# Nanobody substitutions against a Kordia DUF4907 domain-containing protein

Target, the DUF4907 domain-containing protein from Kordia: MKILQKNTYKTLLLLLVLCTACVEQNYGITSEVIPLTKGFGYVIRIEEKVVIKQTFIPAVQGNVPFCTEQDAQRTADLVTKKMIESKGPSVTLEELKQLQIDFNCVHLL

Starting nanobody (numbered sequentially along the chain): QVQLVESGGGLVQAGGSLRLSCAASGFTFSPWIMAWYRQAPGKEREWVAAIFEVGNIKKYADSVKGRFTISRDNAKNTVYLQMNSLKPEDTAVYYCYVNNGHEYWGQGTQVTVSA

Backbone model:
Amino acid sequence: MKILQKNTYKTLLLLLVLCTACVEQNYGITSEVIPLTKGFGYVIRIEEKVVIKQTFIPAVQGNVPFCTEQDAQRTADLVTKKMIESKGPSVTLEELKQLQIDFNCVHLL
Amino acid sequence: QVQLVESGGGLVQAGGSLRLSCAASGFTFSPWIMAWYRQAPGKEREWVAAIFEVGNIKKYADSVKGRFTISRDNAKNTVYLQMNSLKPEDTAVYYCYVNNGHEYWGQGTQVTVSA
Repeated sequence: MKILQKNTYKTLLLLLVLCTACVEQNYGITSEVIPLTKGFGYVIRIEEKVVIKQTFIPAVQGNVPFCTEQDAQRTADLVTKKMIESKGPSVTLEELKQLQIDFNCVHLL
Repeated sequence: QVQLVESGGGLVQAGGSLRLSCAASGFTFSPWIMAWYRQAPGKEREWVAAIFEVGNIKKYADSVKGRFTISRDNAKNTVYLQMNSLKPEDTAVYYCYVNNGHEYWGQGTQVTVSA
């Protein structure tokens, strides 16, 4: 039972990975929150190369960085999802409102 | 000072082709994502295509797949949009886009497709 269960489990995991890799379209897209002098930003990498470095909240006027790591990460996750779904990399104000991004954190910085 | 300058727009009959160019300056062209957007009168700006330098990966909106091709020439700091089998609904101002810490947009180039 132990050997048979282990082999079956490994075979199922391998097949699952192979199926997802067969239609792979995200090309190893990752994100990382980075600290800035006055708040937070993020980078998005494809195959270890930075393709977006976001240092200001997109879609708003001014040079306002993200107030918290959580806001930066939520926005990075949205952009990553949009890139995987072929929806383009830009961020709208409505998307930021839906993420509940804090636009008024200058005093916390 | 990032500058994006689109060109190649014009008037074309349905079924025809146009090639748009976006000349970029004021930043290191690689490795940033470059994209095309368009805005028809009275509509929201919509994404059309994107190209990543890594692996020459290209992504398209469903409405243009199979008809449009995005490409880039890093030596010329230029991104292109080849538009084939044009339809009247492709009529719009086409904008070049880059994000290198800020989102930047070009001035746009008009594409008009007559029936």

All structures described here, and every gain, loss or lack of change, are computational estimates rather than measurements.

## CDR3 and the neighbouring CDR2 surface

The substitution E103Q in the nanobody's CDR3 is predicted to be helpful. Like the glutamate it replaces, Gln103 rests against target Pro58 and hydrogen-bonds to the backbone of target Val91, although it gives up packing with target Ser90. A neutral amide may suit this spot because it can donate a hydrogen bond and costs less to shield from water than a charged carboxylate. This candidate becomes the parent sequence, the running best on which further substitutions are made.

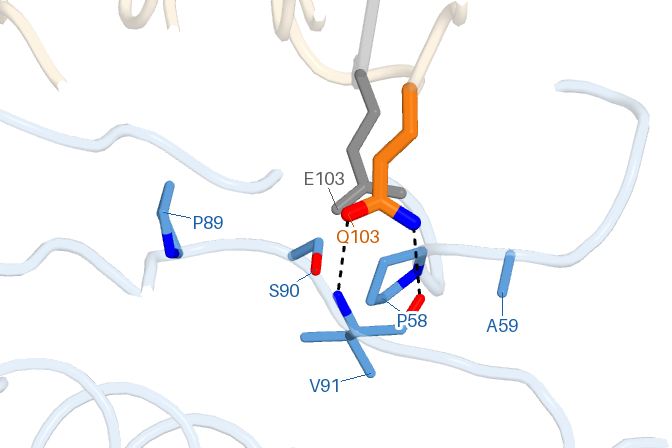
E103Q beside target Pro58, Ser90 and Val91, with the old side chain in gray, the new one in orange and target residues in blue. The close-ups each come from a single predicted structure, whose polar contacts are dashed; the text follows the consensus of the predictions, so the two can differ.

Combining Y97Q, H102W and Q103W scores far below the parent sequence. In the parent, Tyr97 lies against target Ser90, and His102 touches target Phe56 and hydrogen-bonds to target Asn63. The candidate has no reliable binding arrangement, so neither the lost tyrosine nor the two bulky tryptophans can be singled out.

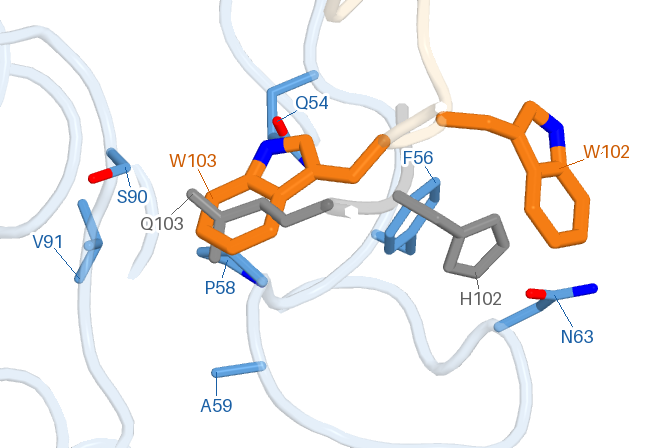
H102W and Q103W with target Phe56, Pro58, Asn63 and Val91.

K59I, in CDR2, is predicted to be harmless but brings no gain. Lys59 only grazes target Ile46, and Ile59 only grazes target Met83, which suggests a peripheral position. The parent keeps its lysine.

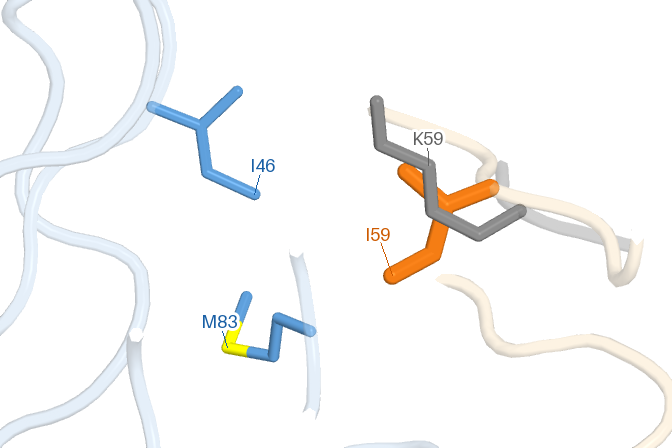
K59I with target Ile46 and Met83.

Y97I with G101Y is predicted to be very harmful, and the model cannot place this nanobody with confidence. The pair removes the ring that meets target Ser90 and adds a large one at Gly101, whose backbone hydrogen-bonds to target Gln54. Lost packing or crowding could each be responsible.

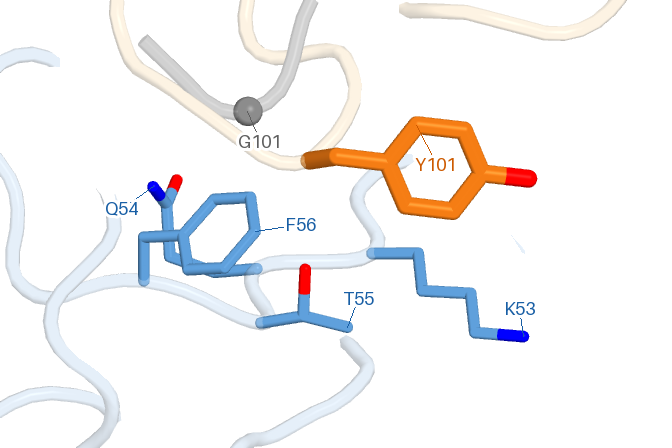
G101Y with target Lys53, Gln54, Thr55 and Phe56.

The candidate carrying Y97H and Q103F also scores far below the parent, again without a dependable structure. Histidine offers target Ser90 a smaller ring than tyrosine does, and the phenylalanine side chain cannot reproduce the hydrogen bond from Gln103 to target Val91.

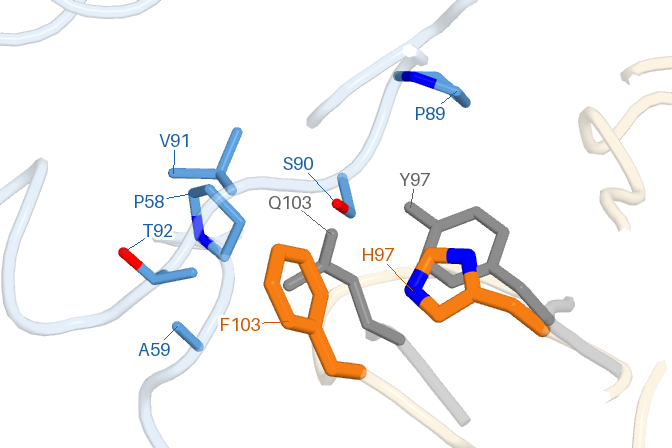
Y97H and Q103F, laid onto the parent's pose, with target Pro58, Pro89, Ser90 and Val91.

## The hydrophobic patch under CDR1 and CDR2

F52W is predicted to be harmful. In CDR2, Phe52 packs against target Val51, Ile52 and Met83. Trp52 keeps Val51 and Met83 but trades target Ile52 for target Ile46, which loses its contact with nanobody Ile57. CDR1 gains some contacts, yet the larger ring appears to rearrange this patch without filling it any better.

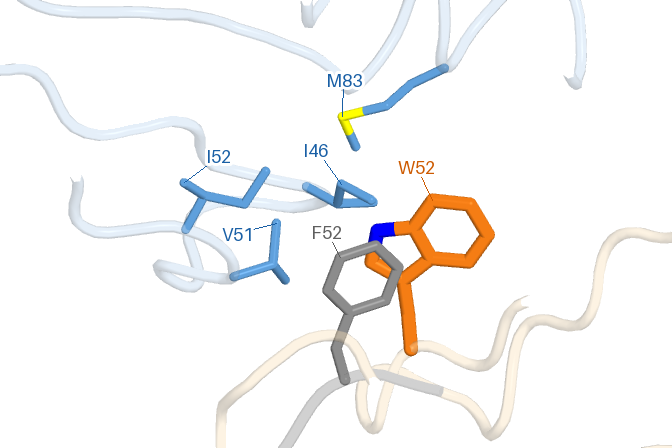
F52W with target Ile46, Val51, Ile52 and Met83.

Together, I33L and Y97D score far below the parent. In CDR1, Leu33 preserves the isoleucine's packing against target Ile52 and Pro89 and adds a backbone hydrogen bond to target Val51, whereas Asp97 makes no lasting contact. The nanobody shifts, and its framework Tyr37 loses both hydrogen bonds to target Ser90. Replacing a ring with a short, charged group is the likelier cause, though it is not tested alone.

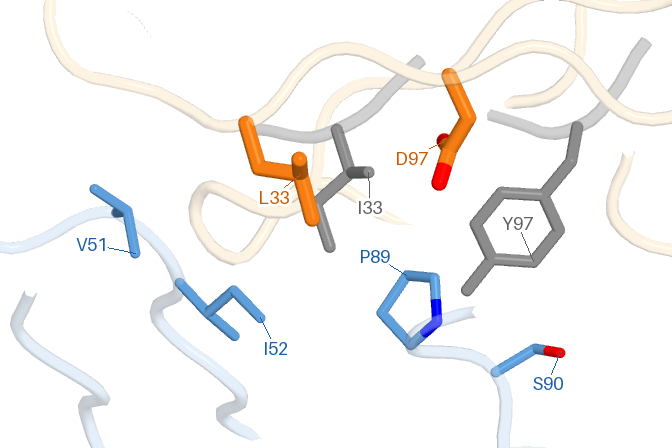
I33L and Y97D with target Val51, Ile52, Pro89 and Ser90.

## CDR3 along the target's Lys53–Phe56 segment

The pair G101E and H102N is predicted to be helpful. Gly101 made a single backbone hydrogen bond, to target Gln54. Glu101 pairs its backbone with those of target Lys53, Thr55 and Phe56, and its side chain hydrogen-bonds to Thr55. Asn102 retains the histidine's contacts with target Phe56 and Asn63 and adds a hydrogen bond to target Gln54. Closer pairing of the two chains plausibly explains the gain, and both substitutions enter the parent sequence.

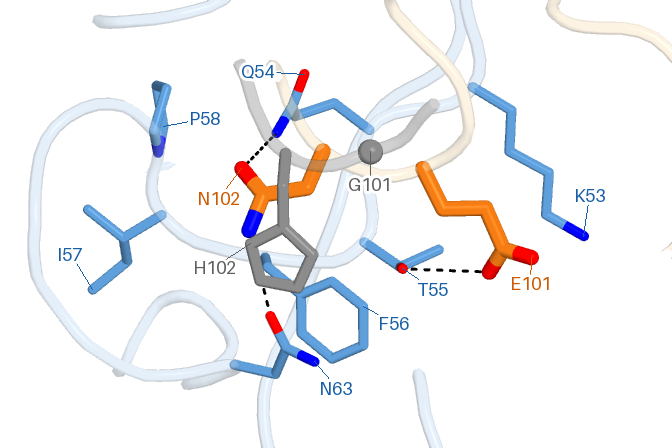
G101E and H102N with target Lys53, Gln54, Thr55, Phe56 and Asn63.

F52I, Y97R and N99Q in combination score far below this new parent, and no trustworthy complex emerges. They alter three contacts at once: Phe52 on the hydrophobic patch, Tyr97 against target Pro89 and Ser90, and the hydrogen bond from Asn99 to target Gln54. Their separate effects cannot be read.

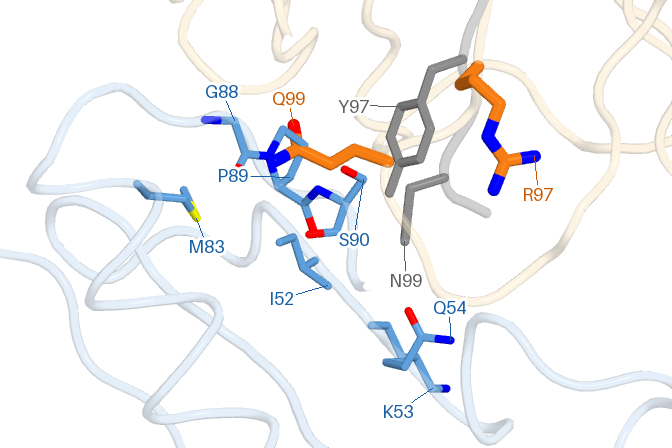
Y97R and N99Q, laid onto the parent's pose, with target Gln54, Pro89 and Ser90.

A large drop in score follows E101N with Q103Y. Asn101 holds on to target Thr55 but loses the backbone pairing that Glu101 had. Tyr103 spreads across target Gln54, Pro58, Ser90 and Val91 and hydrogen-bonds to the backbone of target Pro89 instead of Val91, while nanobody Trp105 leaves target Ser90. The added packing does not appear to compensate for the lost pairing.

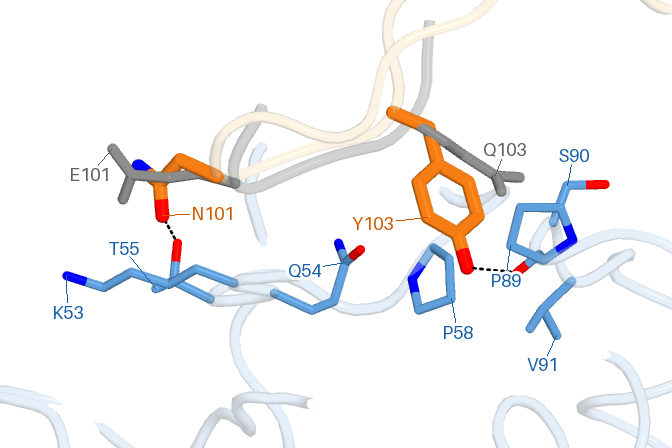
E101N and Q103Y with target Thr55, Pro58, Pro89, Ser90 and Val91.

N102I with Y104R is predicted to be strongly harmful. Ile102 still touches target Phe56, but its nonpolar side chain cannot hydrogen-bond to target Gln54 or Asn63, and Glu101 loses its backbone pairing with target Thr55. Tyr104 only brushed target Asn63, and Arg104 finds no steady partner, so position 102 is the more likely source of the loss.

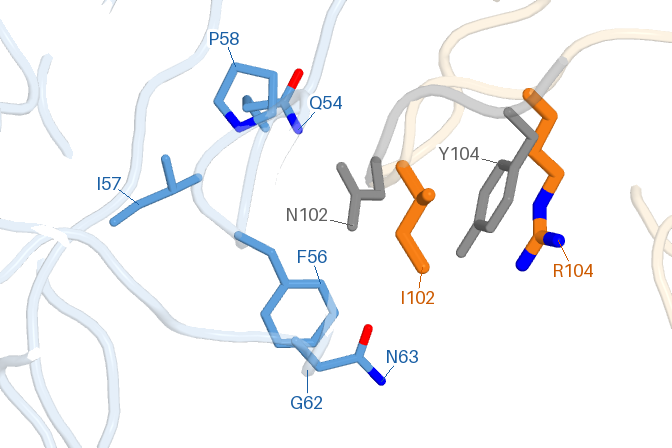
N102I and Y104R with target Gln54, Phe56 and Asn63.

## CDR1 and CDR3 around the target's Val51–Gln54 strand

W32N scores level with the parent and is not adopted. Trp32 lies against target Val50 and Val51, and the much smaller Asn32 against target Val51 and Ile52. The large CDR1 ring therefore seems dispensable.

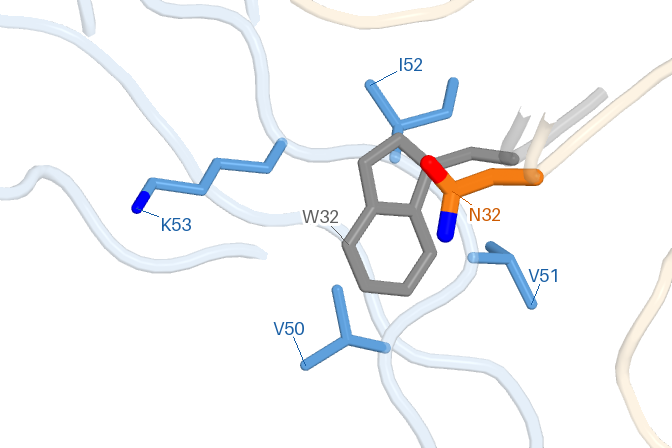
W32N with target Val50, Val51 and Ile52.

E101I plus N102Y is predicted to be very harmful. Ile101 touches target Phe56 and makes a backbone hydrogen bond to target Gln54, but the pairing with target Lys53, Thr55 and Phe56 is gone. Tyr102 keeps the bond to target Asn63 and reaches the backbone of target Gly62, while leaving Gln54 and Phe56. A branched residue next to a bulky one may keep the loop from lying along the target.

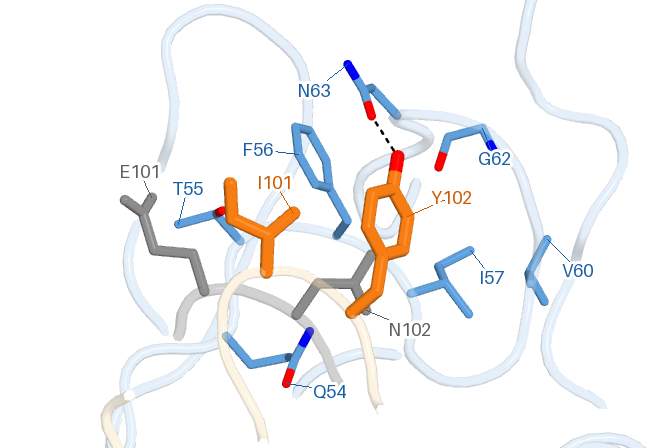
E101I and N102Y with target Gln54, Phe56, Gly62 and Asn63.

On its own, N99G scores below the parent. Glycine forfeits the hydrogen bond from Asn99 to target Gln54, and the loss spreads: Asn102 also releases that residue, and Glu101 no longer pairs with target Lys53 or Thr55. Asn99 thus appears to hold the rest of the loop in position.

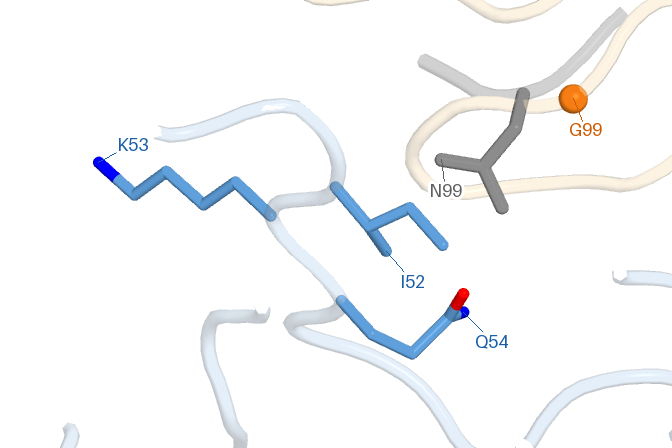
N99G with target Ile52, Lys53 and Gln54.

The triple substitution W32N, I33A and E101G scores above the parent and replaces it. Asn32 and Ala33 only skim the target strand, giving up the packing of Trp32 on target Val50 and Val51 and of Ile33 on target Ile52 and Pro89. Asn99 now packs against target Ile52, although Asn102 loses its bond to target Gln54. The restored Gly101 keeps the backbone pairing with target Lys53, Thr55 and Phe56, so that pairing does not need the glutamate side chain. A slimmer CDR1 may let CDR3 settle more closely, but the gain cannot be assigned to one substitution.

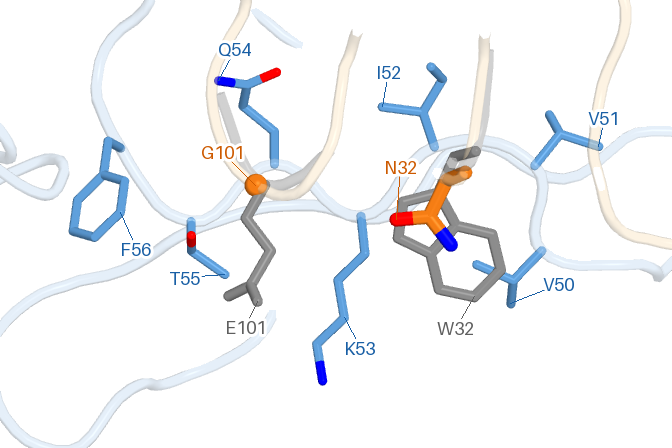
W32N and E101G with target Val51, Lys53, Gln54, Thr55 and Phe56.

I57T with N99Q is predicted to be harmful. In CDR2, the smaller, polar Thr57 loses the isoleucine's contact with target Ile46. Gln99 keeps the asparagine's contacts with target Ile52 and Gln54 and adds a hydrogen bond to the backbone of target Lys53. The contacts point to position 57, although a cost from the longer amide is not excluded.

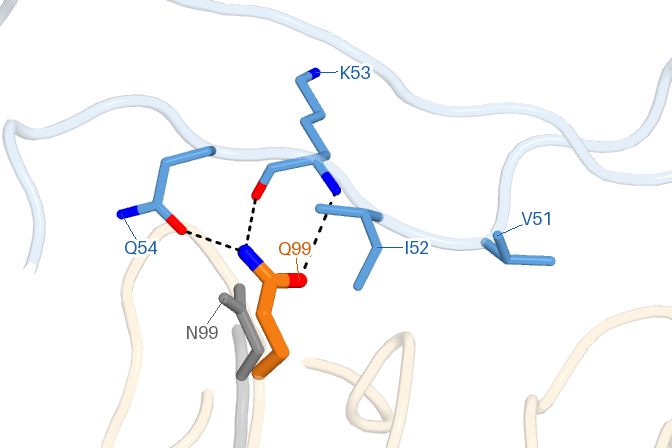
N99Q with target Ile52, Lys53 and Gln54.

A33V, Y97G and G101I together score far below the parent and leave the binding arrangement uncertain. Besides enlarging the lightly engaged Ala33, they strip away the ring on target Pro89 and Ser90 and put a branched side chain where Gly101 pairs with the target's backbone. Either of the latter two could disrupt the interface.

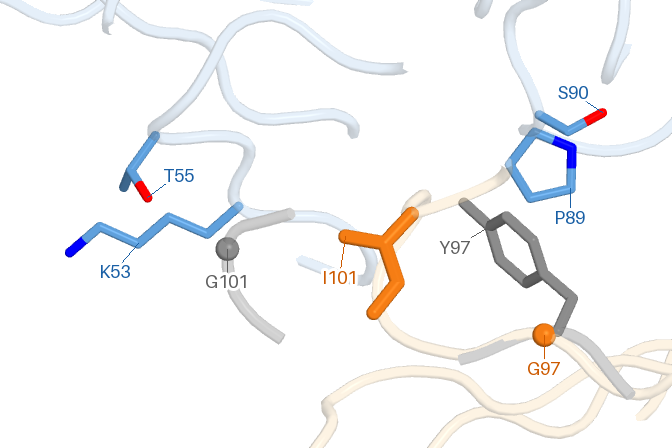
Y97G and G101I, laid onto the parent's pose, with target Lys53, Thr55, Pro89 and Ser90.

## The resulting interface

The best design carries W32N, I33A, H102N and E103Q, with position 101 back at glycine. It scores far above the starting nanobody, and its interface is predicted with confidence.

Final sequence: QVQLVESGGGLVQAGGSLRLSCAASGFTFSPNAMAWYRQAPGKEREWVAAIFEVGNIKKYADSVKGRFTISRDNAKNTVYLQMNSLKPEDTAVYYCYVNNGNQYWGQGTQVTVSA

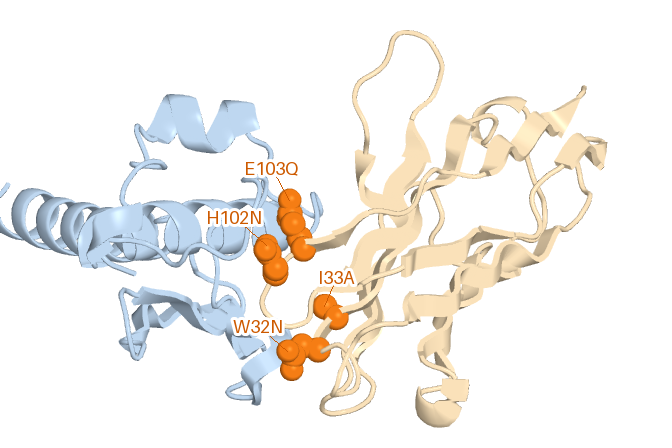
The final complex, with the target in pale blue, the nanobody in pale orange and the side chains that differ from the start as orange spheres.

The predictions favor a CDR3 that pairs its backbone with the target's Lys53–Phe56 segment, using glycine, or alternatively glutamate, at position 101. Neutral amides suit the surrounding positions: Asn99 for target Gln54, Asn102 for target Phe56 and Asn63, and Gln103 for target Pro58 and Val91. Glycine at 99 is disfavored, as are the tested combinations that introduce isoleucine or aromatic side chains at 101 to 103.

The target's Ser86–Ser90 loop is met by nanobody aromatics: Tyr37, Trp47, Tyr97 and Trp105. The three framework residues are never varied, but every candidate lacking Tyr97 scores far lower, so it is best retained even though it is never changed alone.

On the hydrophobic patch of target Ile46, Val51 and Met83, the predictions favor phenylalanine over tryptophan at nanobody position 52, with a nonpolar residue such as Ile57 beside it. Position 59 appears to matter little, and CDR1 positions 32 and 33 can be small.